A charged and aromatic surface: eighteen residues short of obvious(Please discard the line above; the document starts with the title below.)

Designing a two-helix binder for a charged and aromatic surface

A phenylalanine held in a loop of the target is the landmark of this site. It offers a broad, greasy face, while the helices around it carry several aspartates, so a binder here meets aromatic surface and negative charge side by side. The target is a DUF2612 domain-containing protein from Acinetobacter, and the binder is a minibinder of 64 residues. Every structure and every verdict on binding below was computed, not measured.

Target sequence: MNSFDIKASIFENFSEFHLSKSFTLAESDFYDTFAKSFSDYSKNDLYEELSKYYNEDVAHFITSNISENQYVEPFENWSEIPLWYYNAFSFGGIINLNTNNLVYYLSGFMNVMISNNIDSNPSSSISRWYDILDLETYYINELSNVLNRNQLKTIALFLCFDVETKDIDLSPPVAGDDSAFAKFWYPYIA

Starting binder sequence: MSFRRRLFNLYLKYRDRLSPENKIIIKKLISAGYPDGRYELLDDGRIFAIYDPDGEETELYVKR

Modelled complex:
């Protein structure tokens, strides 16, 4: 099994997820930090507020996609979402997503991590997606309630993929391993 | 546990009691990736200092 096989599984099992009307990842991250919505600002004031934390290219991206005082995310589907978007907005952006948008952005996250050359020291934002899958029972339970067995298996396979080496380690967890991977995800592969 | 992970756990613990300005400060410290920094809670438990390995410190205030 290789990265192409995992990428094919993501597209096969997650293509039906589309962004719903609710917080996007960018809006959720901004809300987590600033306790405000993009629509609380004029375009010029929003650029200035975003620039307090986000780089100028990110602030420009957001303000360039405001239409009639609302942010309209320009990606047609999750396969178009670039790595920089996850780097910019994942730190606090996951918290306020509804379940549909959580799965939508997770699908794109798995795709970009499979599809890109990842440095050995990934950002703290990127690490958040691994934290919710391996450490946080709330999100694991939420996903288990809405995803079918093949979708959960795809996430489990993704967690076996080493983004730096492009290797896939399907070895069973050692005896006594109490991690979420050992207890929840690995059984979908075995 | 890495300093980055410890700072992130601190952020999660106190996020509802941090001002936007303080949230930005701690997020920037996490992104800087200091390998051997540390933090401590001050005497009343509502104020903490965050240190980097080069001797610089940042003070943040946690609202009650």
């Amino acid at each position: 099994m290789n990265s192409f096989d995992i990428k094919a599984s993501i597209f096969e099992n997650f293509s039906e997820f589309h962004l719903s009307k609710s917080f996007t990842l960018a809006e959720s991250d901004f809300y987590d930090t600033f306790a405000k919505s993009f629509s609380d600002y004029s375009k010029n004031d929003l650029y200035e507020e975003l620039s307090k934390y986000y780089n100028e290219d990110v602030a420009h991206f957001i303000t360039s996609n405001i239409s009639e005082n609302q942010y309209v995310e320009p990606f047609e589907n999750w396969s178009e979402i670039p790595l920089w978007y996850y780097n910019a907005f994942s730190f606090g952006g996951i918290i306020n997503l509804n379940t549909n948008n959580l799965v939508y952005y997770l699908s794109g996250f798995m795709n970009v991590m499979i599809s890109n050359n990842i440095d050995s020291n990934p950002s703290s934002s990127i690490s958040r997606w691994y934290d919710i899958l391996d450490l946080e029972t709330y999100y694991i339970n939420e996903l288990s309630n809405v995803l079918n067995r093949n979708q959960l298996k795809t996430i489990a396979l993704f967690l076996c993929f080493d983004v730096e080496t492009k290797d896939i380690d399907l070895s069973p967890p050692v005896a006594g391993d109490d991690s979420a991977f050992a207890k929840f995800w690995y059984p979908y592969i075995a | 546990m890495s300093f980055r992970r410890r700072l992130f756990n601190l952020y999660l613990k106190y996020r509802d009691r941090l001002s936007p300005e303080n949230k930005i400060i701690i997020k920037k410290l996490i992104s800087a990736g200091y390998p051997d920094g540390r933090y401590e809670l001050l005497d009343d438990g509502r104020i903490f200092a965050i240190y980097d390995p080069d001797g610089e410190e940042t003070e943040l205030y946690v609202k009650r």

The landmark is Phe91 of the target. In the starting model, the binder's Phe8, Tyr11, Lys27 and Ile30 all lay against it. Around it, the binder's Arg5, Arg15 and Lys27 formed salt bridges with the target's Asp131, Asp32 and Asp29, and its Pro20 and Ile24 met the target's Phe34. This design was the first parent sequence.

The first mutant carried R15L, in the loop between the binder's helices. With this edit applied, binding was predicted to go down. Arg15 had bridged to the target's Asp32 and rested on Ile95; the mutant's contacts could not be modelled with confidence. Leucine has no charge to offer an aspartate, which probably hurt. The parent sequence was kept.

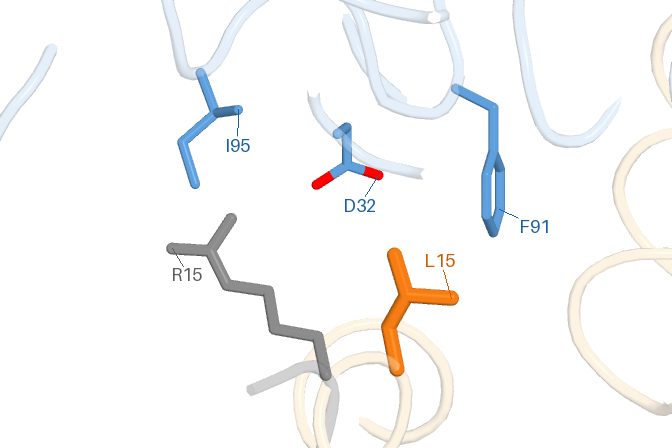
R15L beside the target's Asp32, Phe91 and Ile95, with the old side chain gray, the new one orange and the target's residues blue. Here and below, any dashes link polar atoms that lie close in one sampled model; the text counts only contacts that most of the models share.

The next mutant combined R15T in the loop with P20S and K23A in helix 2. When these were introduced, what we saw was looser predicted binding. In the parent sequence, Pro20 touched the target's Phe34, and the side chain of Lys23 hydrogen-bonded to the backbone of Asp32. No replacement had a dependable modelled position. Two positive charges were lost, a plausible cost, but the three edits cannot be separated. The parent sequence stayed.

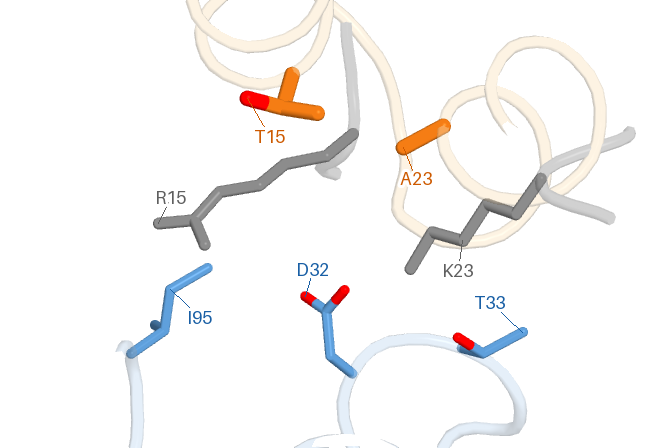
K23A and R15T, laid onto the earlier design's pose, near the target's Asp32, Thr33 and Ile95.

R4I changed a residue in helix 1. The predicted affinity of this mutant, set against the parent sequence, came out ahead. Arg4's side chain had hydrogen-bonded to the backbone of the target's Pro122 and lain against Ser124, whereas Ile4 held no lasting contact. The contacts therefore do not explain the gain. R4I was carried forward into the new parent sequence.

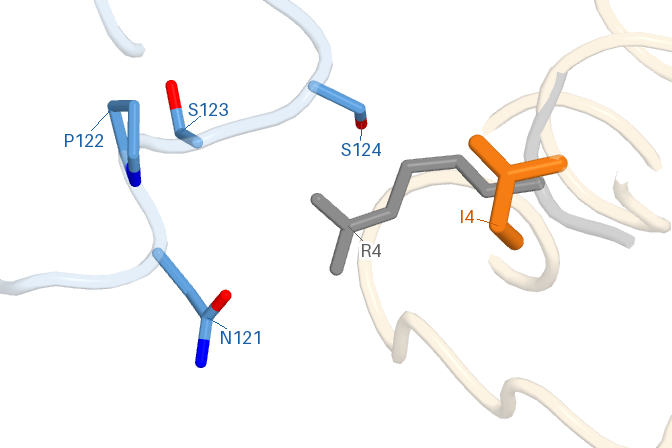
R4I near the target's Asn121, Pro122, Ser123 and Ser124.

P20E fell at the beginning of helix 2. With this edit applied, binding was predicted to go down by a large margin. Pro20 had sat against the target's Phe34, and Glu20 had no reliable modelled contact there. Glutamate lacks proline's compact, nonpolar surface, which may be why it fared badly beside an aromatic ring. The edit was dropped.

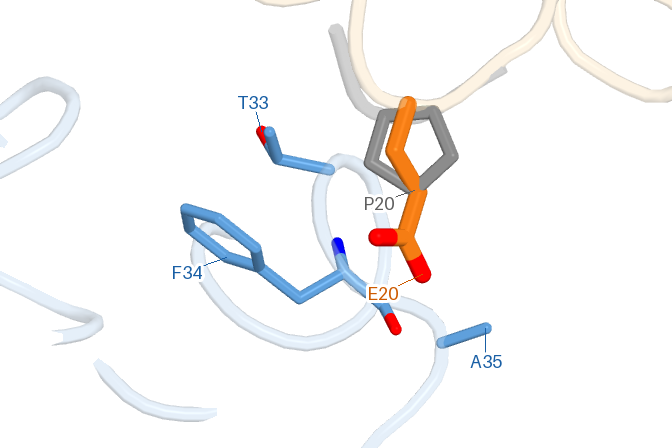
P20E near the target's Thr33, Phe34 and Ala35.

Another mutant joined F8L and Y11L in helix 1 with I30E in helix 2. When these were introduced, what we saw was far looser predicted binding. All three parent residues had touched the target's Phe91, and Tyr11 had also hydrogen-bonded to Asp32. None of the new side chains was placed with confidence. Losing two aromatic rings and a nonpolar side chain around Phe91 may have hurt, though no single edit can be blamed. The parent sequence was unchanged.

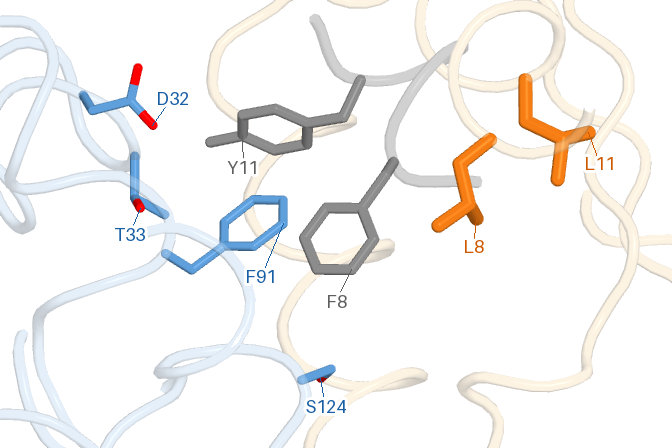
F8L and Y11L, laid onto the earlier design's pose, near the target's Asp32, Thr33, Phe91 and Ser124.

K27S altered the middle of helix 2. The predicted affinity of this mutant, set against the parent sequence, came out far behind. Lys27 had done several jobs at once: a salt bridge with the target's Asp29, a hydrogen bond to Thr33, and contact with Tyr53 and Phe91. Serine is short and uncharged, so it probably could not replace that reach or that charge; its own contacts were too uncertain to read. The edit was not kept.

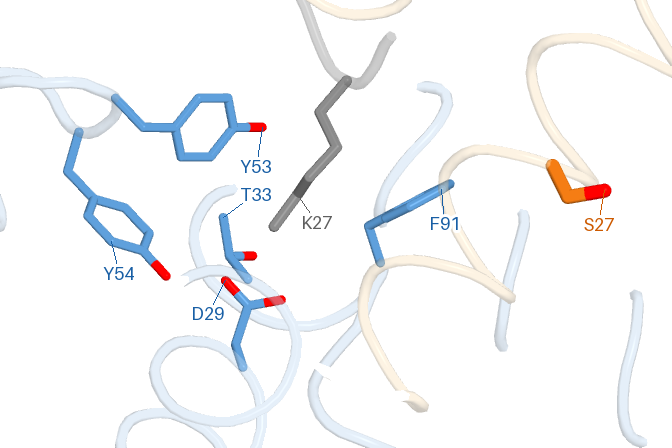
K27S, laid onto the earlier design's pose, near the target's Asp29, Thr33, Tyr53, Tyr54 and Phe91.

R15S returned to the loop. With this edit applied, binding was predicted to go down. The salt bridge from Arg15 to the target's Asp32 and its contact with Ile95 gave way to a serine with no lasting contact. As with leucine at this position, the missing positive charge is the likely reason. The parent sequence kept Arg15.

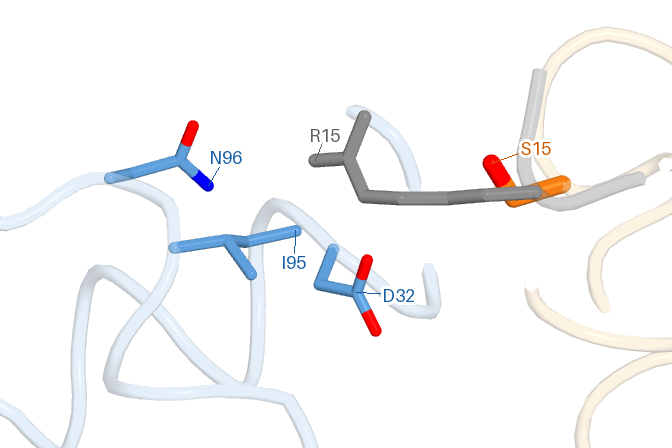
R15S near the target's Asp32, Ile95 and Asn96.

I4H changed the helix 1 residue that R4I had introduced. When it was introduced, what we saw was looser predicted binding. Neither Ile4 nor His4 held a lasting contact with the target, so the contacts offer no explanation for the loss. Ile4 remained in the parent sequence.

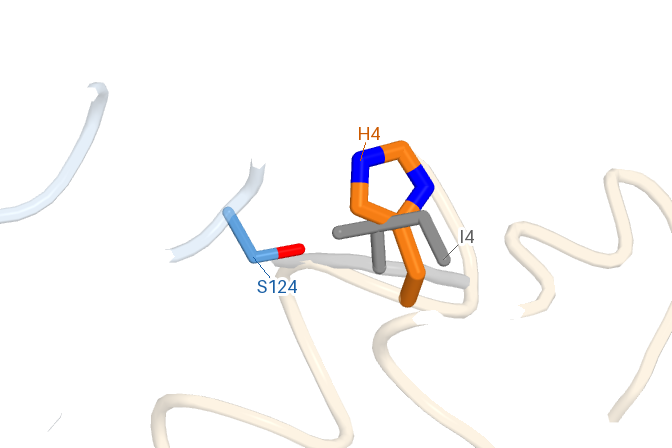
I4H near the target's Ser124.

The following mutant combined Y11E in helix 1 with K23Y and K27V in helix 2. Its predicted affinity, set against the parent sequence, came out far behind. Tyr11 had hydrogen-bonded to the target's Asp32, Lys23 to that residue's backbone, and Lys27 had bridged to Asp29. None of the replacements had a trustworthy position. The set removed two positive charges and added a negative one near aspartates, a likely handicap, but the share of each edit is unknown. All three were dropped.

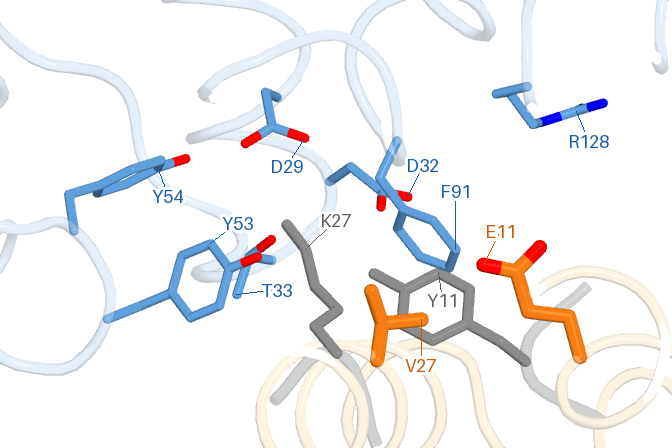
K27V and Y11E, laid onto the earlier design's pose, near the target's Asp29, Asp32, Thr33, Tyr53, Tyr54, Phe91 and Arg128.

Y11R and L12R in helix 1 were then combined with P20E in helix 2. With these edits applied, binding was predicted to go down by a large margin. Tyr11 had met the target's Asp32 and Phe91, Leu12 had only grazed Arg128, and Pro20 had touched Phe34. The new contacts could not be read. P20E alone had already been predicted far worse, so this result says little about the two arginines. The parent sequence stood.

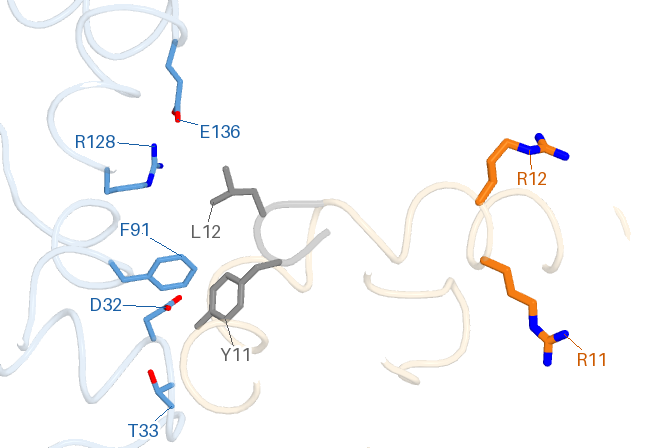
Y11R and L12R, laid onto the earlier design's pose, near the target's Asp32, Thr33, Phe91, Arg128 and Glu136.

The next mutant carried I4Q and R5K in helix 1 and S31D in helix 2. When these were introduced, what we saw was tighter predicted binding. Gln4, like Ile4, made no lasting contact. Lys5 kept the salt bridge that Arg5 had formed with the target's Asp131. Ser31 had made only slight contact with Tyr53 and Ser124, while Asp31 hydrogen-bonded to Tyr53 and lay against it. That new bond may have helped, but the edits were not tested apart. All three were carried forward.

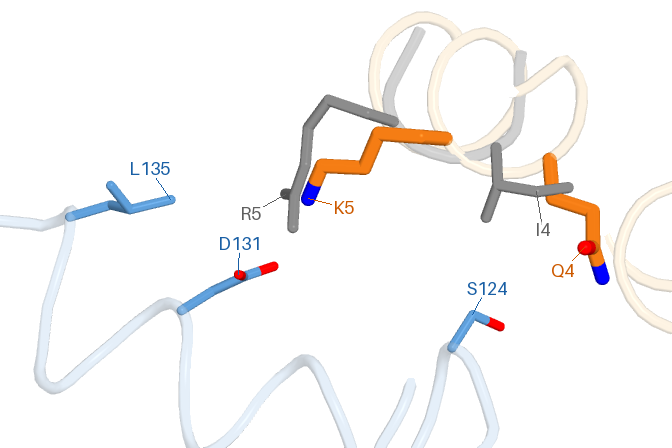
R5K and I4Q near the target's Ser124, Asp131 and Leu135.

K28Y lay in helix 2. The predicted affinity of this mutant, set against the parent sequence, came out far behind. Lys28's side chain had hydrogen-bonded to the backbone of the target's Lys52 and rested on Tyr53; Tyr28 had no dependable contacts. Tyrosine supplies a ring but not lysine's flexible, charged chain, which may be what mattered. Lys28 was retained.

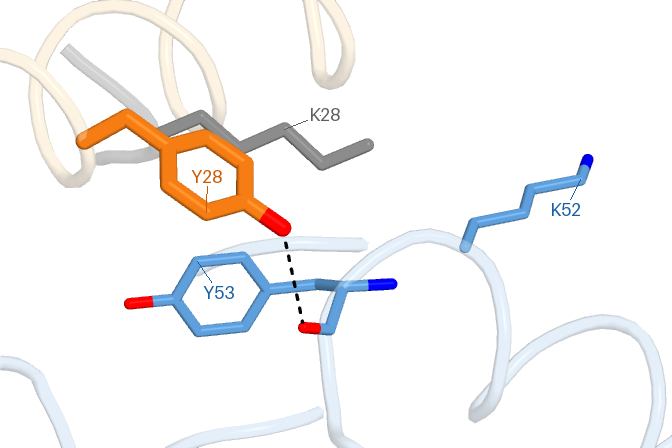
K28Y near the target's Lys52 and Tyr53.

Y11I in helix 1, R15W in the loop and I24W in helix 2 came together in one mutant. With these edits applied, binding was predicted to go down by a large margin. Tyr11 had hydrogen-bonded to the target's Asp32, Arg15 had bridged to it despite sitting near the like-charged Arg128, and Ile24 had nestled among Phe34, Lys52 and Tyr53. The new side chains were not placed reliably. The lost polar partners for Asp32 may have contributed, as may tryptophan's bulk at position 24; the edits cannot be told apart. None was kept.

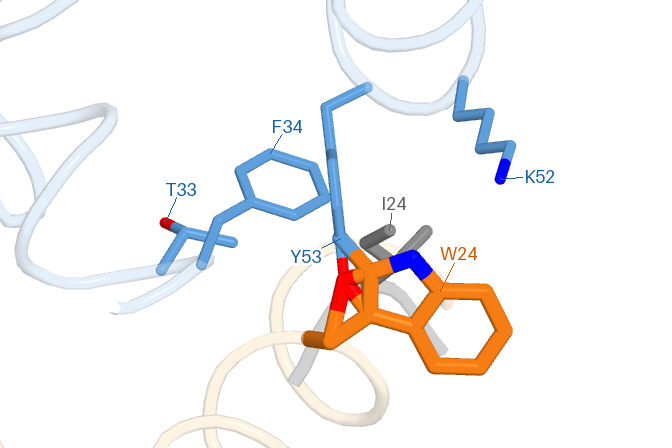
I24W near the target's Thr33, Phe34, Lys52 and Tyr53.

K28A took up position 28 again. When it was introduced, what we saw was far looser predicted binding. The side-chain hydrogen bond to the backbone of the target's Lys52 and the contact with Tyr53 were no longer supported by a confident model. Alanine is too short and too plain to supply either, a probable reason for the loss. The parent sequence kept its lysine.

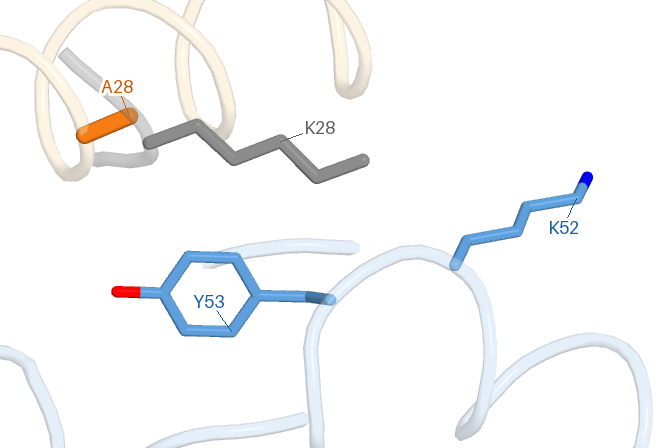
K28A near the target's Lys52 and Tyr53.

P20M replaced the proline of helix 2 with another nonpolar residue. The predicted affinity of this mutant, set against the parent sequence, came out far behind. Pro20 had touched the target's Phe34, while Met20 could not be placed with confidence. Being nonpolar was evidently not enough in the prediction; methionine's longer, floppier chain may suit the spot less well. Pro20 stayed.

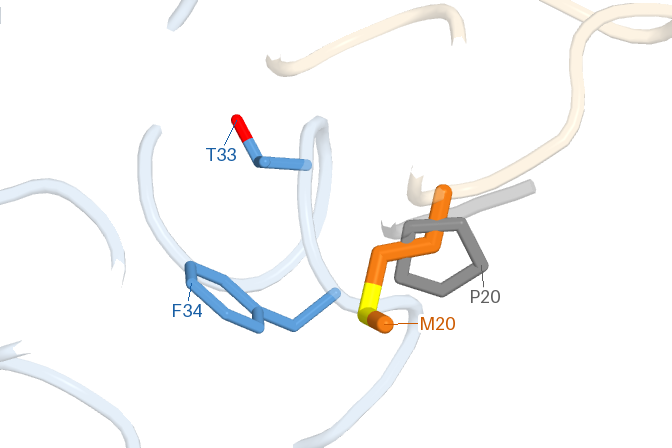
P20M near the target's Thr33 and Phe34.

F8E changed helix 1 beside the landmark ring. With this edit applied, binding was predicted to go up. Phe8 had lain against the target's Phe91 and Arg128. Glu8 still touched Phe91 and reached Ser124, though it sat close to Asp131, which has the same charge. Elsewhere, the binder's Leu12 gained contact with Phe91 and Arg128, which may have offset that drawback. F8E was carried forward.

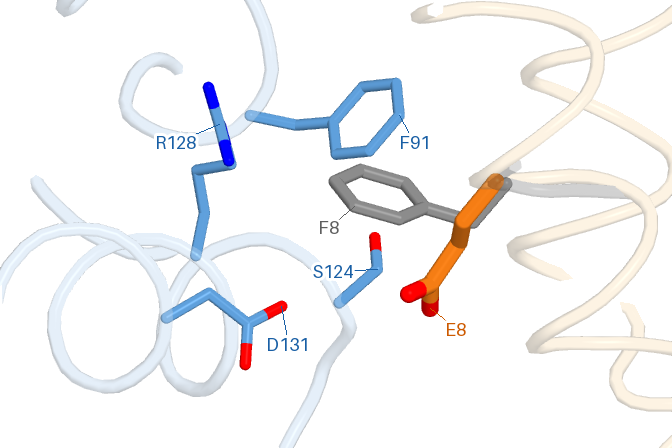
F8E near the target's Phe91, Ser124, Arg128 and Asp131.

Y11H in helix 1, R15A in the loop and K23Y in helix 2 were combined next. When these were introduced, what we saw was far looser predicted binding. All three parent residues had engaged the target's Asp32: Tyr11 by a hydrogen bond, Arg15 by a salt bridge, and Lys23 through the backbone. The replacements had no clear modelled contacts. Weakening several partners of one aspartate is a likely cause, with no edit singled out. The parent sequence was kept.

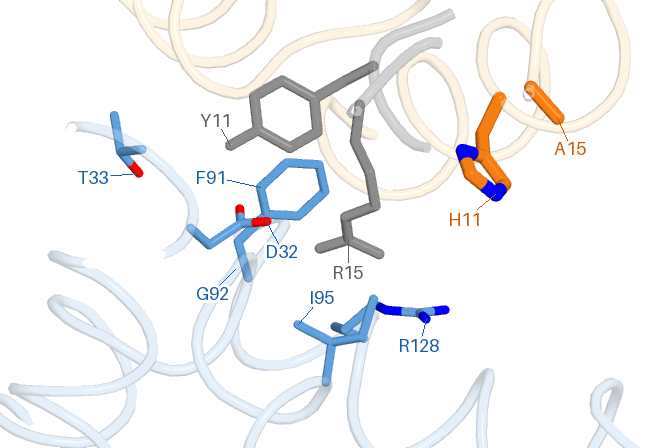
R15A and Y11H, laid onto the earlier design's pose, near the target's Asp32, Thr33, Phe91, Gly92, Ile95 and Arg128.

The last mutant joined Y11T in helix 1 with P20S and K28R in helix 2. Its predicted affinity, set against the parent sequence, came out far behind. Tyr11 had met the target's Asp32 and Phe91, Pro20 had met Phe34, and Lys28 had met Lys52 and Tyr53. None of the new contacts was modelled reliably. Threonine lacks tyrosine's ring and serine is more polar than proline, so either could have hurt; K28R, which keeps the charge, cannot be judged from this set. The edits were dropped.

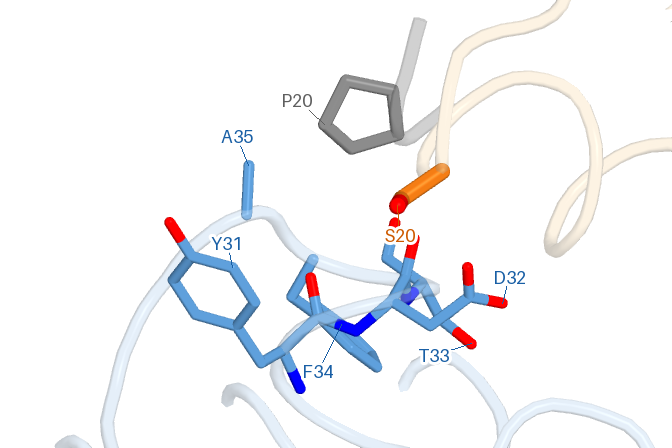
P20S, laid onto the earlier design's pose, near the target's Tyr31, Asp32, Thr33, Phe34 and Ala35.

The overall best was therefore the parent sequence that included F8E. It differed from the starting design by R4Q, R5K, F8E and S31D, and was predicted to bind far better, with a confidently modelled interface.

Final binder sequence: MSFQKRLENLYLKYRDRLSPENKIIIKKLIDAGYPDGRYELLDDGRIFAIYDPDGEETELYVKR

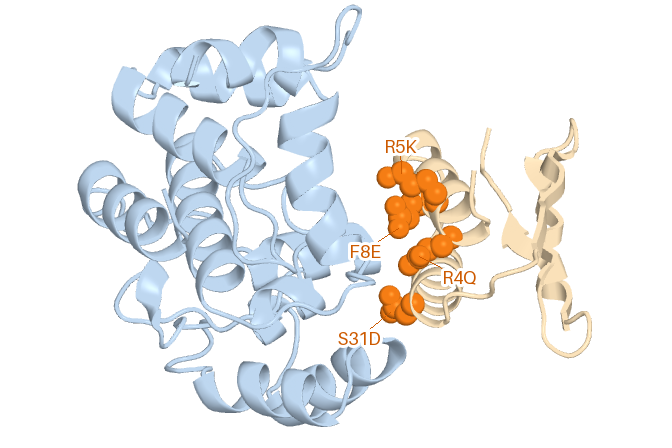
The whole final complex, with the target pale blue, the binder pale orange and the side chains that differ from the start shown as orange spheres.

The predictions favor a binder that answers this target's aspartates with positive charge and its aromatic residues with well-fitted contacts. The clearest evidence comes from edits made alone. Position 15 favored arginine, facing the target's Asp32: leucine and serine were both predicted worse. Position 27 favored a long, positive side chain that could reach Asp29 and Thr33 while touching Tyr53 and Phe91; serine was far worse. Position 28 favored lysine beside Lys52 and Tyr53, since tyrosine and alanine each cost a great deal. Position 20 favored proline against Phe34, where neither a charged glutamate nor a nonpolar methionine would do.

Other lessons are less certain. Every mutant that replaced Tyr11 was predicted worse, but always alongside other edits, so keeping a residue that can both hydrogen-bond to Asp32 and lie against Phe91 is sensible rather than proven. The same caution covers Lys23, and also Ile24 and Ile30, whose nonpolar contacts were each disturbed only once, in company. At position 5, lysine kept arginine's bridge to Asp131, and at position 31, aspartate gained a bond to Tyr53, but both arrived together with I4Q.

Two positions warn against simple rules. Glutamate at position 8 was favored despite lying near Asp131, so an aromatic residue is not required at every point around Phe91. At position 4, the predictions shifted without any lasting contact to account for it. The safest course is to preserve Arg15, Pro20, Lys27 and Lys28, avoid trading their chemistry for short or uncharged substitutes at the three basic positions, and look for further gains at the edges of the interface.